Designing a minibinder against ketosteroid isomerase

The target is bacterial ketosteroid isomerase: MPLAQDISKERDLLKLVYAAFNRRDIDAILPRMKSDVHWPNGMEGGWVHGHEGVRAYWTRRWGLIDPQVEPVSIEAADNGRVTVNVHQVVRDLAGTVLMDRTVQHVYSFSDGLILGMEIRE

The starting minibinder is: SSPSSRFERRFRQFLRLIRRIKRALGRAEERLFLSLLRRASDSDSSESAVEALREILRRNNVSFGDDEIDILRFVARFLLYLP

The predicted pose of the binder on its target:
């Protein structure tokens, strides 16, 4: 197994996804996801599935909080996955900082599209 | 009520509590508070972080009980699930 996979395409895709998320541009993001994408449900636990699931979930969360998510580094991980170290600052809708932390997002891909994501500390 | 409705109610409680806490803290203590809140949502180190959160709140005369600590931990954990 090569220790360093070429993830240039995944890195470029993920940079675009984080920038689009910070702009609230769902329509720029969903075409980069598989139709059966799975995404962690931070509100109810378990998973959100599919494009319309992700749209509803993010739209609902943006009705409650104003998150900004900055990828600090993007590295190859095992089994074709990609780890993003993310600095996230979450404000309420009045601008008060609720959370300021670094987390890891681990992405899986299929056919060059995001198949899923999981969150690690 | 549904799980989503219950989450939104607890999230509103969290917002009210956070605003009250931030009004009571200075800038340096606010940074420490946010760091401790992050650690309190982490299962591996949560007990020591929770005690430190209680101490910051106590010395700044912020009224709280176990329910307020539970609200802080519950919602802080869900804020990890971004985007």
């Amino acid at each position: 197994m090569p220790l360093a996979q070429d993830i240039s395409k995944e890195r470029d895709l993920l940079k675009l996804v984080y920038a689009a998320f910070n702009r609230r541009d769902i329509d720029a993001i969903l075409p980069r996801m598989k139709s059966d994408v799975h995404w962690p449900n931070g509100m109810e636990g378990g998973w959100v599935h599919g494009h319309e699931g992700v749209r509803a979930y993010w739209t609902r969360r943006w009705g409650l909080i104003d998150p900004q998510v900055e990828p600090v580094s993007i590295e190859a991980a095992d089994n074709g996955r990609v780890t993003v170290n993310v600095h996230q600052v979450v404000r309420d809708l009045a601008g008060t900082v609720l959370m300021d932390r670094t987390v890891q997002h681990v992405y899986s891909f299929s056919d060059g599209l995001i198949l899923g994501m999981e969150i690690r500390e | 009520s549904s799980p989503s409705s219950r989450f939104e109610r607890r999230f509103r409680q969290f917002l009210r509590l956070i605003r009250r806490i931030k009004r009571a803290l200075g800038r340096a203590e606010e940074r420490l508070f946010l760091s401790l809140l992050r650690r309190a949502s982490d299962s591996d180190s949560s007990e020591s972080a929770v005690e430190a959160l209680r101490e910051i709140l106590r010395r700044n005369n912020v009224s709280f009980g176990d329910d307020e600590i539970d609200i802080l931990r519950f919602v802080a954990r869900f804020l990890l699930y971004l985007p």

Every structure and binding outcome here is a computational prediction, and none comes from an assay.

The first variant makes two replacements in the binder's first helix, E8Q and I18E. E8 forms a salt bridge with the target's R60 and rests against L64, while I18 grazes the target's L98. Predicted binding is weaker, and the model cannot place the binder with confidence. Losing a charge pair or putting a charge beside a leucine could be responsible. The starting design remains the running best, since replacements carry forward only when a variant outperforms it.

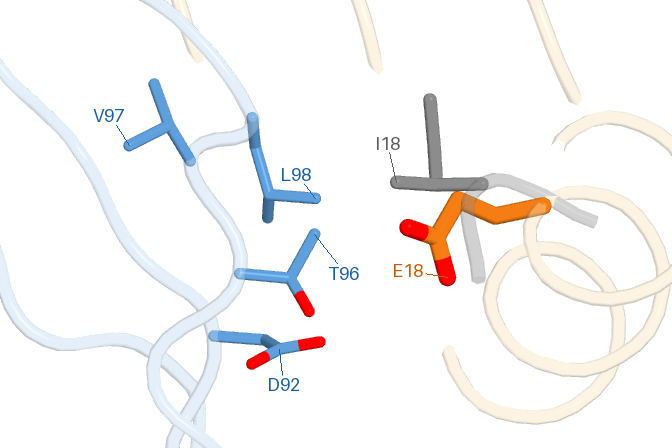
Binder replacement I18E near the target's D92, T96, V97 and L98, with the old side chain gray, the new one orange and target residues blue. Dashes in these pictures mark polar contacts in a single prediction; the text follows the consensus of the predictions, so the two can differ.

Next come S4A and P83K. S4 hydrogen-bonds to the target's E44, and P83, at the tip of the binder's tail, sits among the target's F21, W39, W58 and H105. This variant underperforms in silico, again without a reliable pose. A charged lysine is probably a poor guest in such an aromatic pocket.

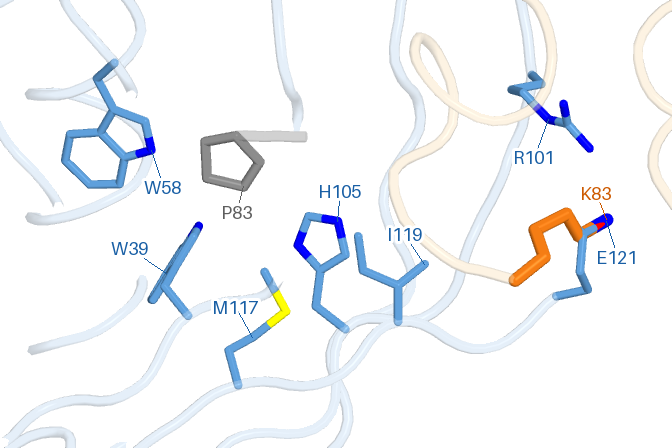
P83K overlaid on the earlier design's pose, near the target's W39, W58 and H105.

F78K and L80A change the binder's fourth helix, where F78 lies against the target's G42 and M43, and L80 against R101 and E121. Predicted binding is much stronger, making this the running best. K78 only brushes the old partners, and A80 keeps R101. The binder's D42 gains a salt bridge to the target's R101, and its S43 hydrogen-bonds to E121, although the tail loses some contacts. Removing bulk may let this polar loop settle against the target, but neither replacement can be credited alone.

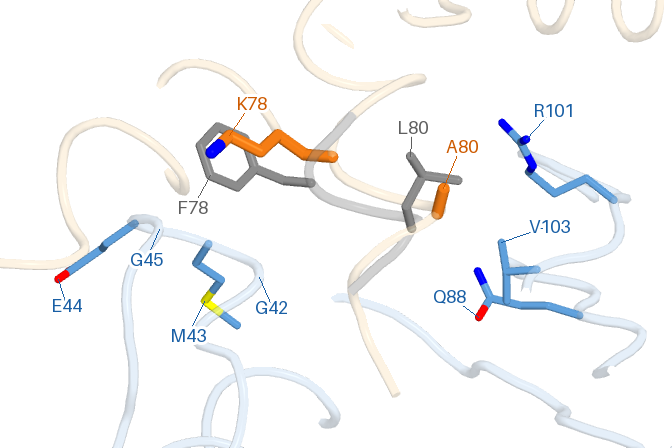
L80A and F78K with the target's G42, M43 and R101.

On that background come S4A, L82A and P83F. S4 bonds to the target's E44 and R60, L82 touches its G42, M43, R61 and I65, and P83 now sits only loosely in the aromatic pocket. The variant outperforms the running best in silico and takes its place. A4 rests on the target's E44 and A82 on P67. F83 contacts the target's Y18, F21, W39, V69, H105 and M117, and the binder's Y81 gains backbone hydrogen bonds to Y57 and R61. A ring that fills the pocket is the likeliest explanation, though the three changes are not separated.

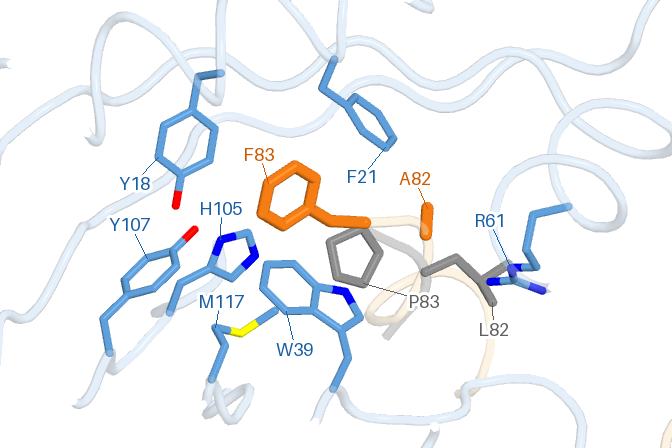
P83F and L82A with the target's Y18, F21, W39 and H105.

R39D alters a second-helix residue with no lasting target contact, while D42Q alters the aspartate that pairs with the target's R101 but lies near its E121. Predicted binding is about the same, and neither is kept. D39 stays out of contact, and Q42 skims both target residues. Giving up an attraction and a repulsion together may roughly cancel out.

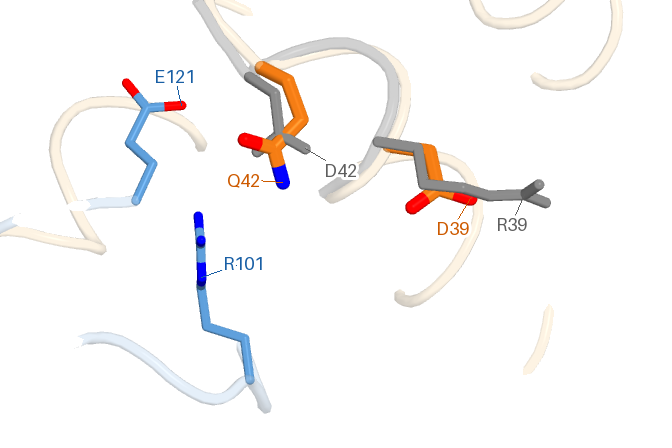
D42Q and R39D with the target's R101 and E121.

The next pair is A4K and F7S, in the first helix. A4 touches the target's E44, and F7 covers its M43 and L64. The variant underperforms badly in silico. K4 reaches the target's R60, bringing positive charges together, and S7 offers just a hydrogen bond to the M43 backbone. Both repulsion and lost hydrophobic cover plausibly contribute.

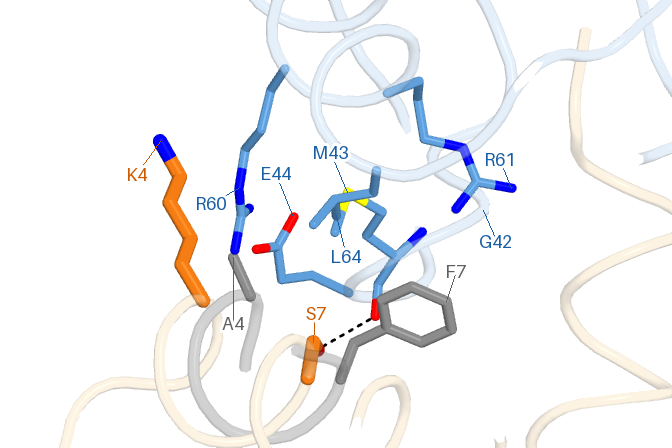
A4K and F7S with the target's M43, E44, R60 and L64.

L34A and A76E replace residues with only glancing contacts, L34 to the target's V97 and L98, and A76 to its M99. Predicted binding is far weaker. A34 loses touch, E76 grazes the target's L98 and R101, and the binder's F14 and R38 lose their packing on L98 and M99. The original residues may support the binder's fold or the packing around this hydrophobic stretch.

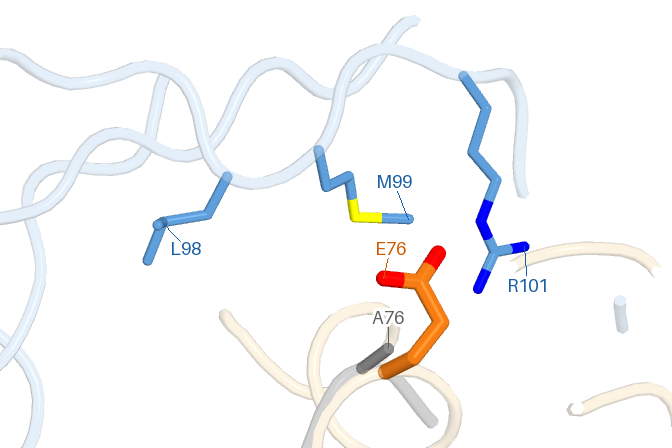
A76E beside the target's L98, M99 and R101.

R38L is then combined with Y81R. R38 leans on the target's M99 and R101. Y81 lies against the target's P40, G42 and I119, and its backbone bonds to Y57 and R61. The result is much weaker predicted binding. L38 keeps both contacts, whereas R81 loses P40 and the Y57 bond, suggesting that arginine substitutes poorly for the flat ring.

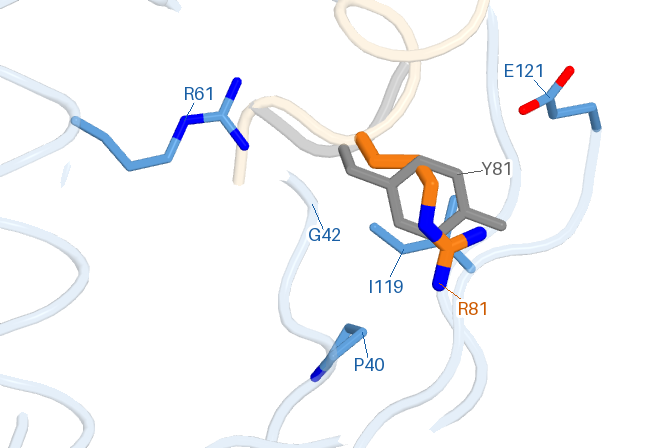
Y81R with the target's P40, G42, R61 and I119.

Another variant makes R38L and Y81R along with I21L, at a first-helix position with no consistent target contact. It also underperforms by a wide margin in silico. L21 stays off the interface, and R81 retains only the target's I119 and R61. The shared pair of replacements is the likely cause.

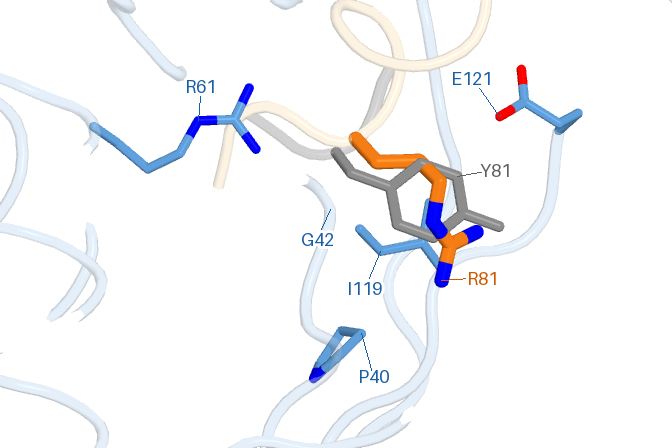
Y81R in this variant, near the target's G42, R61 and I119.

R38L appears next with D42Q, changing the binder's contacts with the target's M99 and R101 and its salt bridge to R101. Predicted binding is essentially unchanged, so the running best stands. L38 packs as the arginine did, and Q42 makes only light contact. Since leucine is tolerated here, Y81R becomes the main suspect in the previous two variants.

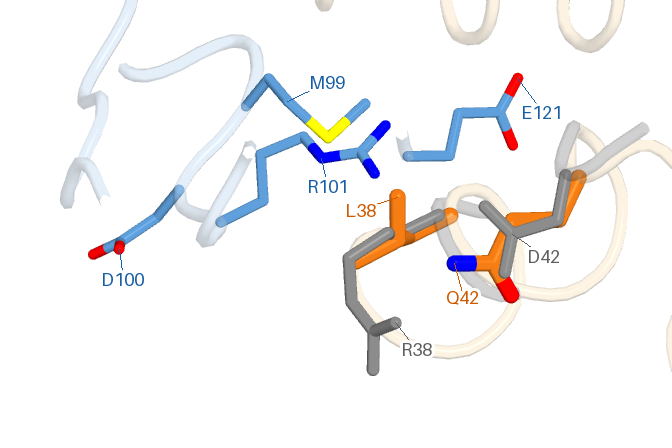
R38L and D42Q with the target's M99, R101 and E121.

F7I and L15R return to the first helix, where F7 covers the target's M43 and L64, and L15 meets its L98. Predicted binding weakens sharply. I7 touches the target's E44 instead, and R15 lies against D92. Both hydrophobic contacts are gone, which probably loosens the helix.

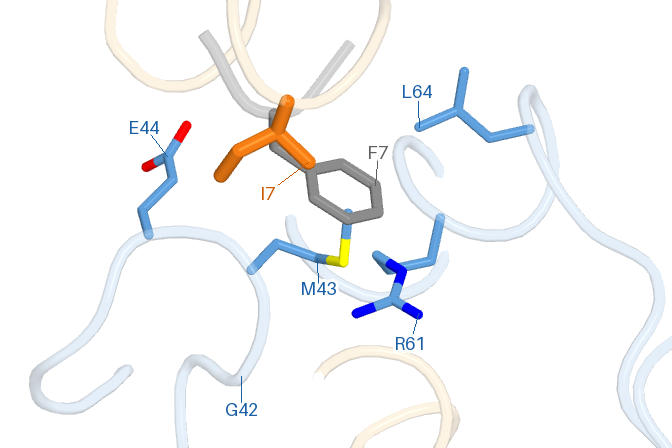
F7I with the target's M43, E44 and L64.

E8I, K78N and Y81E follow. E8 touches the target's L64, K78 makes a backbone bond to its R61, and Y81 lies on its P40, G42 and I119. In silico, the variant falls far below the running best. I8 and N78 preserve their contacts, but E81 loses P40. The missing ring may matter, although such modest contact changes do not fully explain the drop.

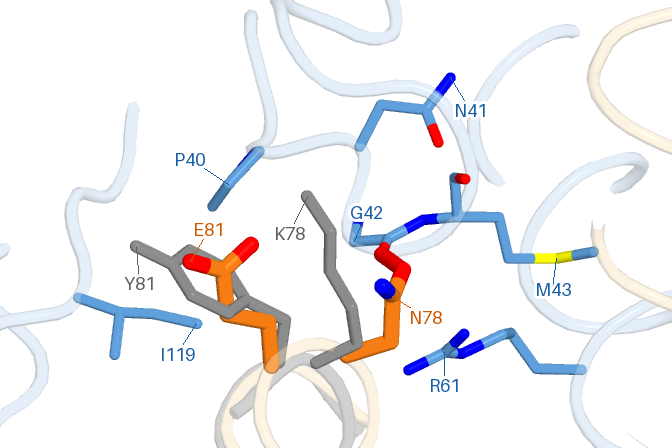
Y81E and K78N with the target's P40, G42, R61 and I119.

The next set is K22R, L79Y and Y81W. K22 brushes the target's T96, L79 nestles against its L98 and M99, and Y81 occupies the patch around its P40. Predicted binding is much weaker. R22 gains a salt bridge to the target's D92, but Y79 loses the hydrophobic packing and W81 makes only faint contacts. The larger rings seem not to fit.

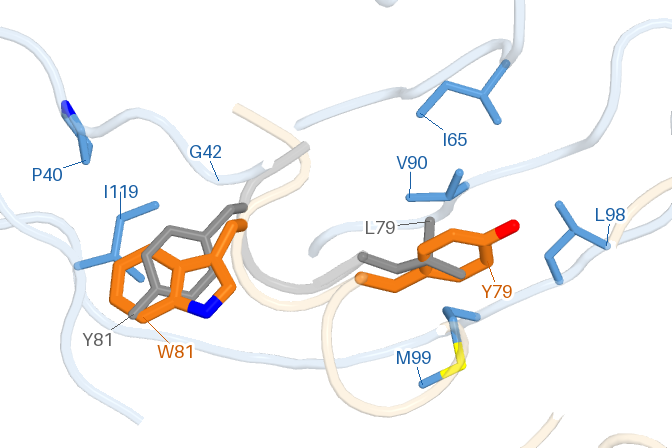
Y81W and L79Y with the target's P40, G42, L98 and M99.

K22A, R38Q and L79V shorten three side chains that touch, respectively, the target's T96, its M99 and R101, and its L98 and M99. This variant underperforms heavily in silico. A22 loses contact, Q38 keeps only R101, and V79 trades L98 for V90 while losing leucine's backbone bond to the target's Q88. Thinner coverage of L98 and M99 is a plausible cause.

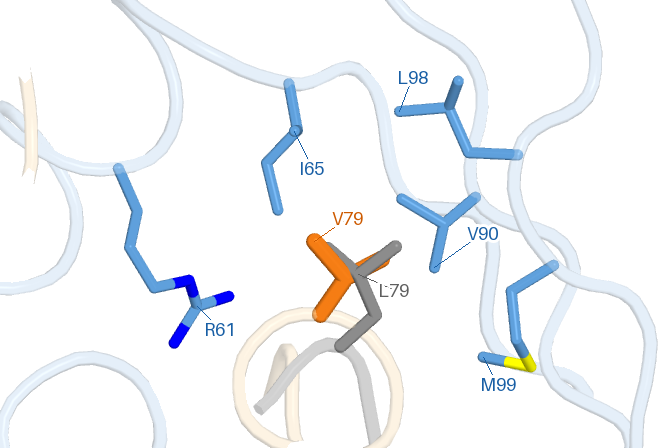
L79V with the target's V90, L98 and M99.

L79D and F83W alter the leucine on the target's L98 and M99 and the phenylalanine in its aromatic pocket. Predicted binding is far weaker, and no trustworthy pose emerges. Placing a carboxylate against those hydrophobic side chains is likely costly, though tryptophan may contribute too.

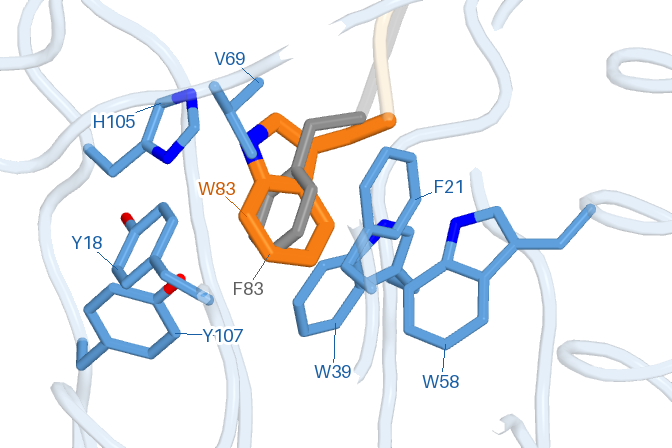
F83W near the target's Y18, F21, W39 and H105.

The pocket replacement F83W is then paired with R77H, which changes a fourth-helix arginine salt-bridged to the target's E121. The variant underperforms in silico. H77 makes only a hydrogen bond there. W83 keeps the pocket contacts and adds hydrogen bonds to the target's H105 and Y107, but the binder's Y81 and A82 lose their holds on R61 and P67. The lost charge pair or a displaced tail could outweigh the additions.

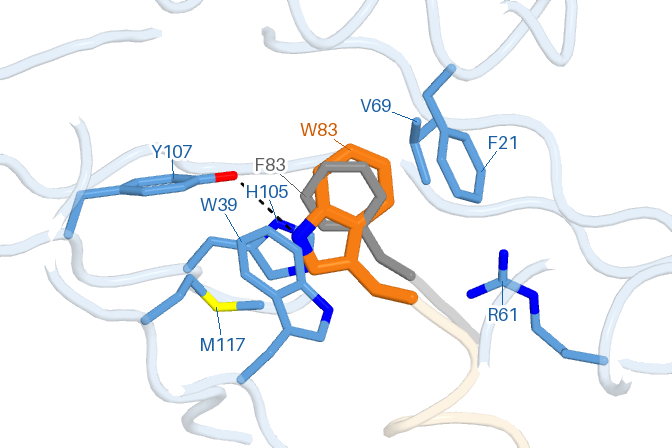
F83W with the target's F21, W39, H105 and Y107.

L15F, K78D and F83T change residues that meet the target's L98, R61 and aromatic pocket, respectively. Predicted binding drops steeply. F15 moves to the target's L64 and D92, and D78 forms a salt bridge with R61. T83 gains a hydrogen bond to the target's Q88 but packs against only F21 and H105, so an underfilled pocket is a likely liability.

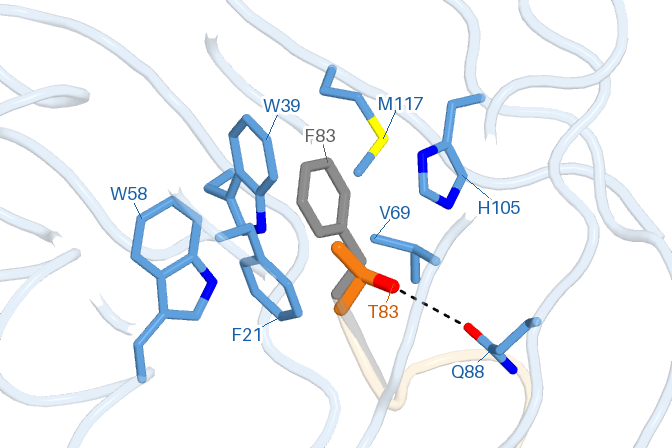
F83T with the target's F21, W39, Q88 and H105.

I69F changes a fourth-helix residue with no stable target contact, and Y81R replaces the ring on the target's P40, G42 and I119. The variant greatly underperforms in silico. F69 stays off the interface. R81 pairs with the target's E121, while the binder's R77 loses that salt bridge and the backbone bonds from position 81 to Y57 and R61 disappear. Arginine again appears unable to anchor the tail as tyrosine does.

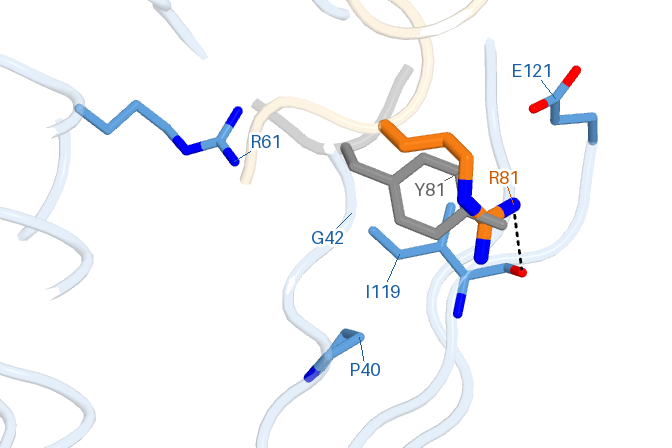
Y81R with the target's G42, I119 and E121.

F11Y, R77H and A80E come next. F11 contacts the target's L64, I65 and L98, R77 pairs with its E121, and A80 touches its R101. Predicted binding is weaker. Y11 keeps its packing and adds a hydrogen bond, but H77 loses contact. E80 takes over the R101 salt bridge from the binder's D42 while sitting near the target's negative E121, so the charge balance probably worsens.

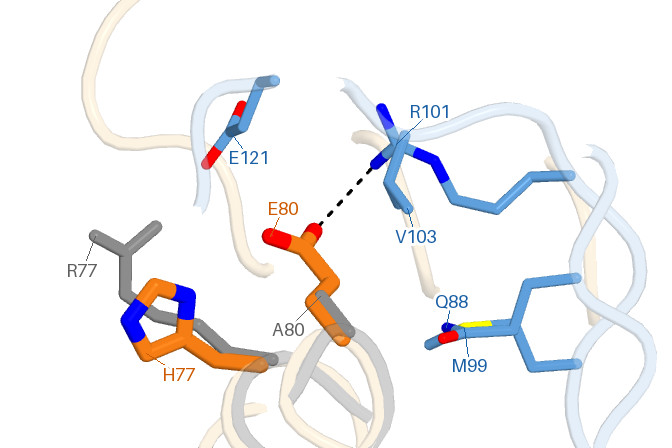
A80E and R77H with the target's M99, R101 and E121.

The best design overall is the fourth variant, carrying S4A, F78K, L80A, L82A and P83F. It has a confidently modelled interface and much stronger predicted binding than the start.

Its sequence is: SSPASRFERRFRQFLRLIRRIKRALGRAEERLFLSLLRRASDSDSSESAVEALREILRRNNVSFGDDEIDILRFVARKLAYAF

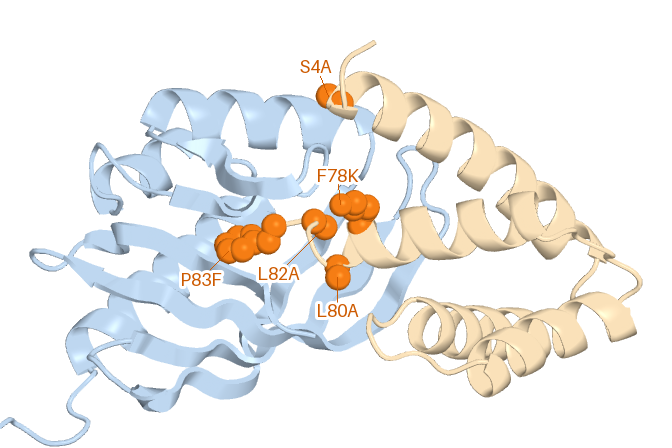
The final complex, with the target pale blue, the binder pale orange and side chains that differ from the start shown as orange spheres.

The predictions favor a binder whose tail reaches into the target's aromatic pocket, with phenylalanine at position 83 among Y18, F21, W39 and H105, and tyrosine at 81 against P40, G42 and I119. They favor leucine at 79 on the target's L98 and M99, small residues at 80 and 82, and a hydrophobic first-helix face, with the binder's F7, F11, F14 and L15 covering the target's M43, L64, I65 and L98. At the polar edge, the binder's R77 pairs with the target's E121, while binder positions 38, 39 and 42 tolerate some change.

Because replacements came in groups, individual preferences remain inferences. The predictions argue against charged or small polar residues at the hydrophobic anchors, larger rings at 79, 81 and 83, and trading close packing for an extra salt bridge or hydrogen bond.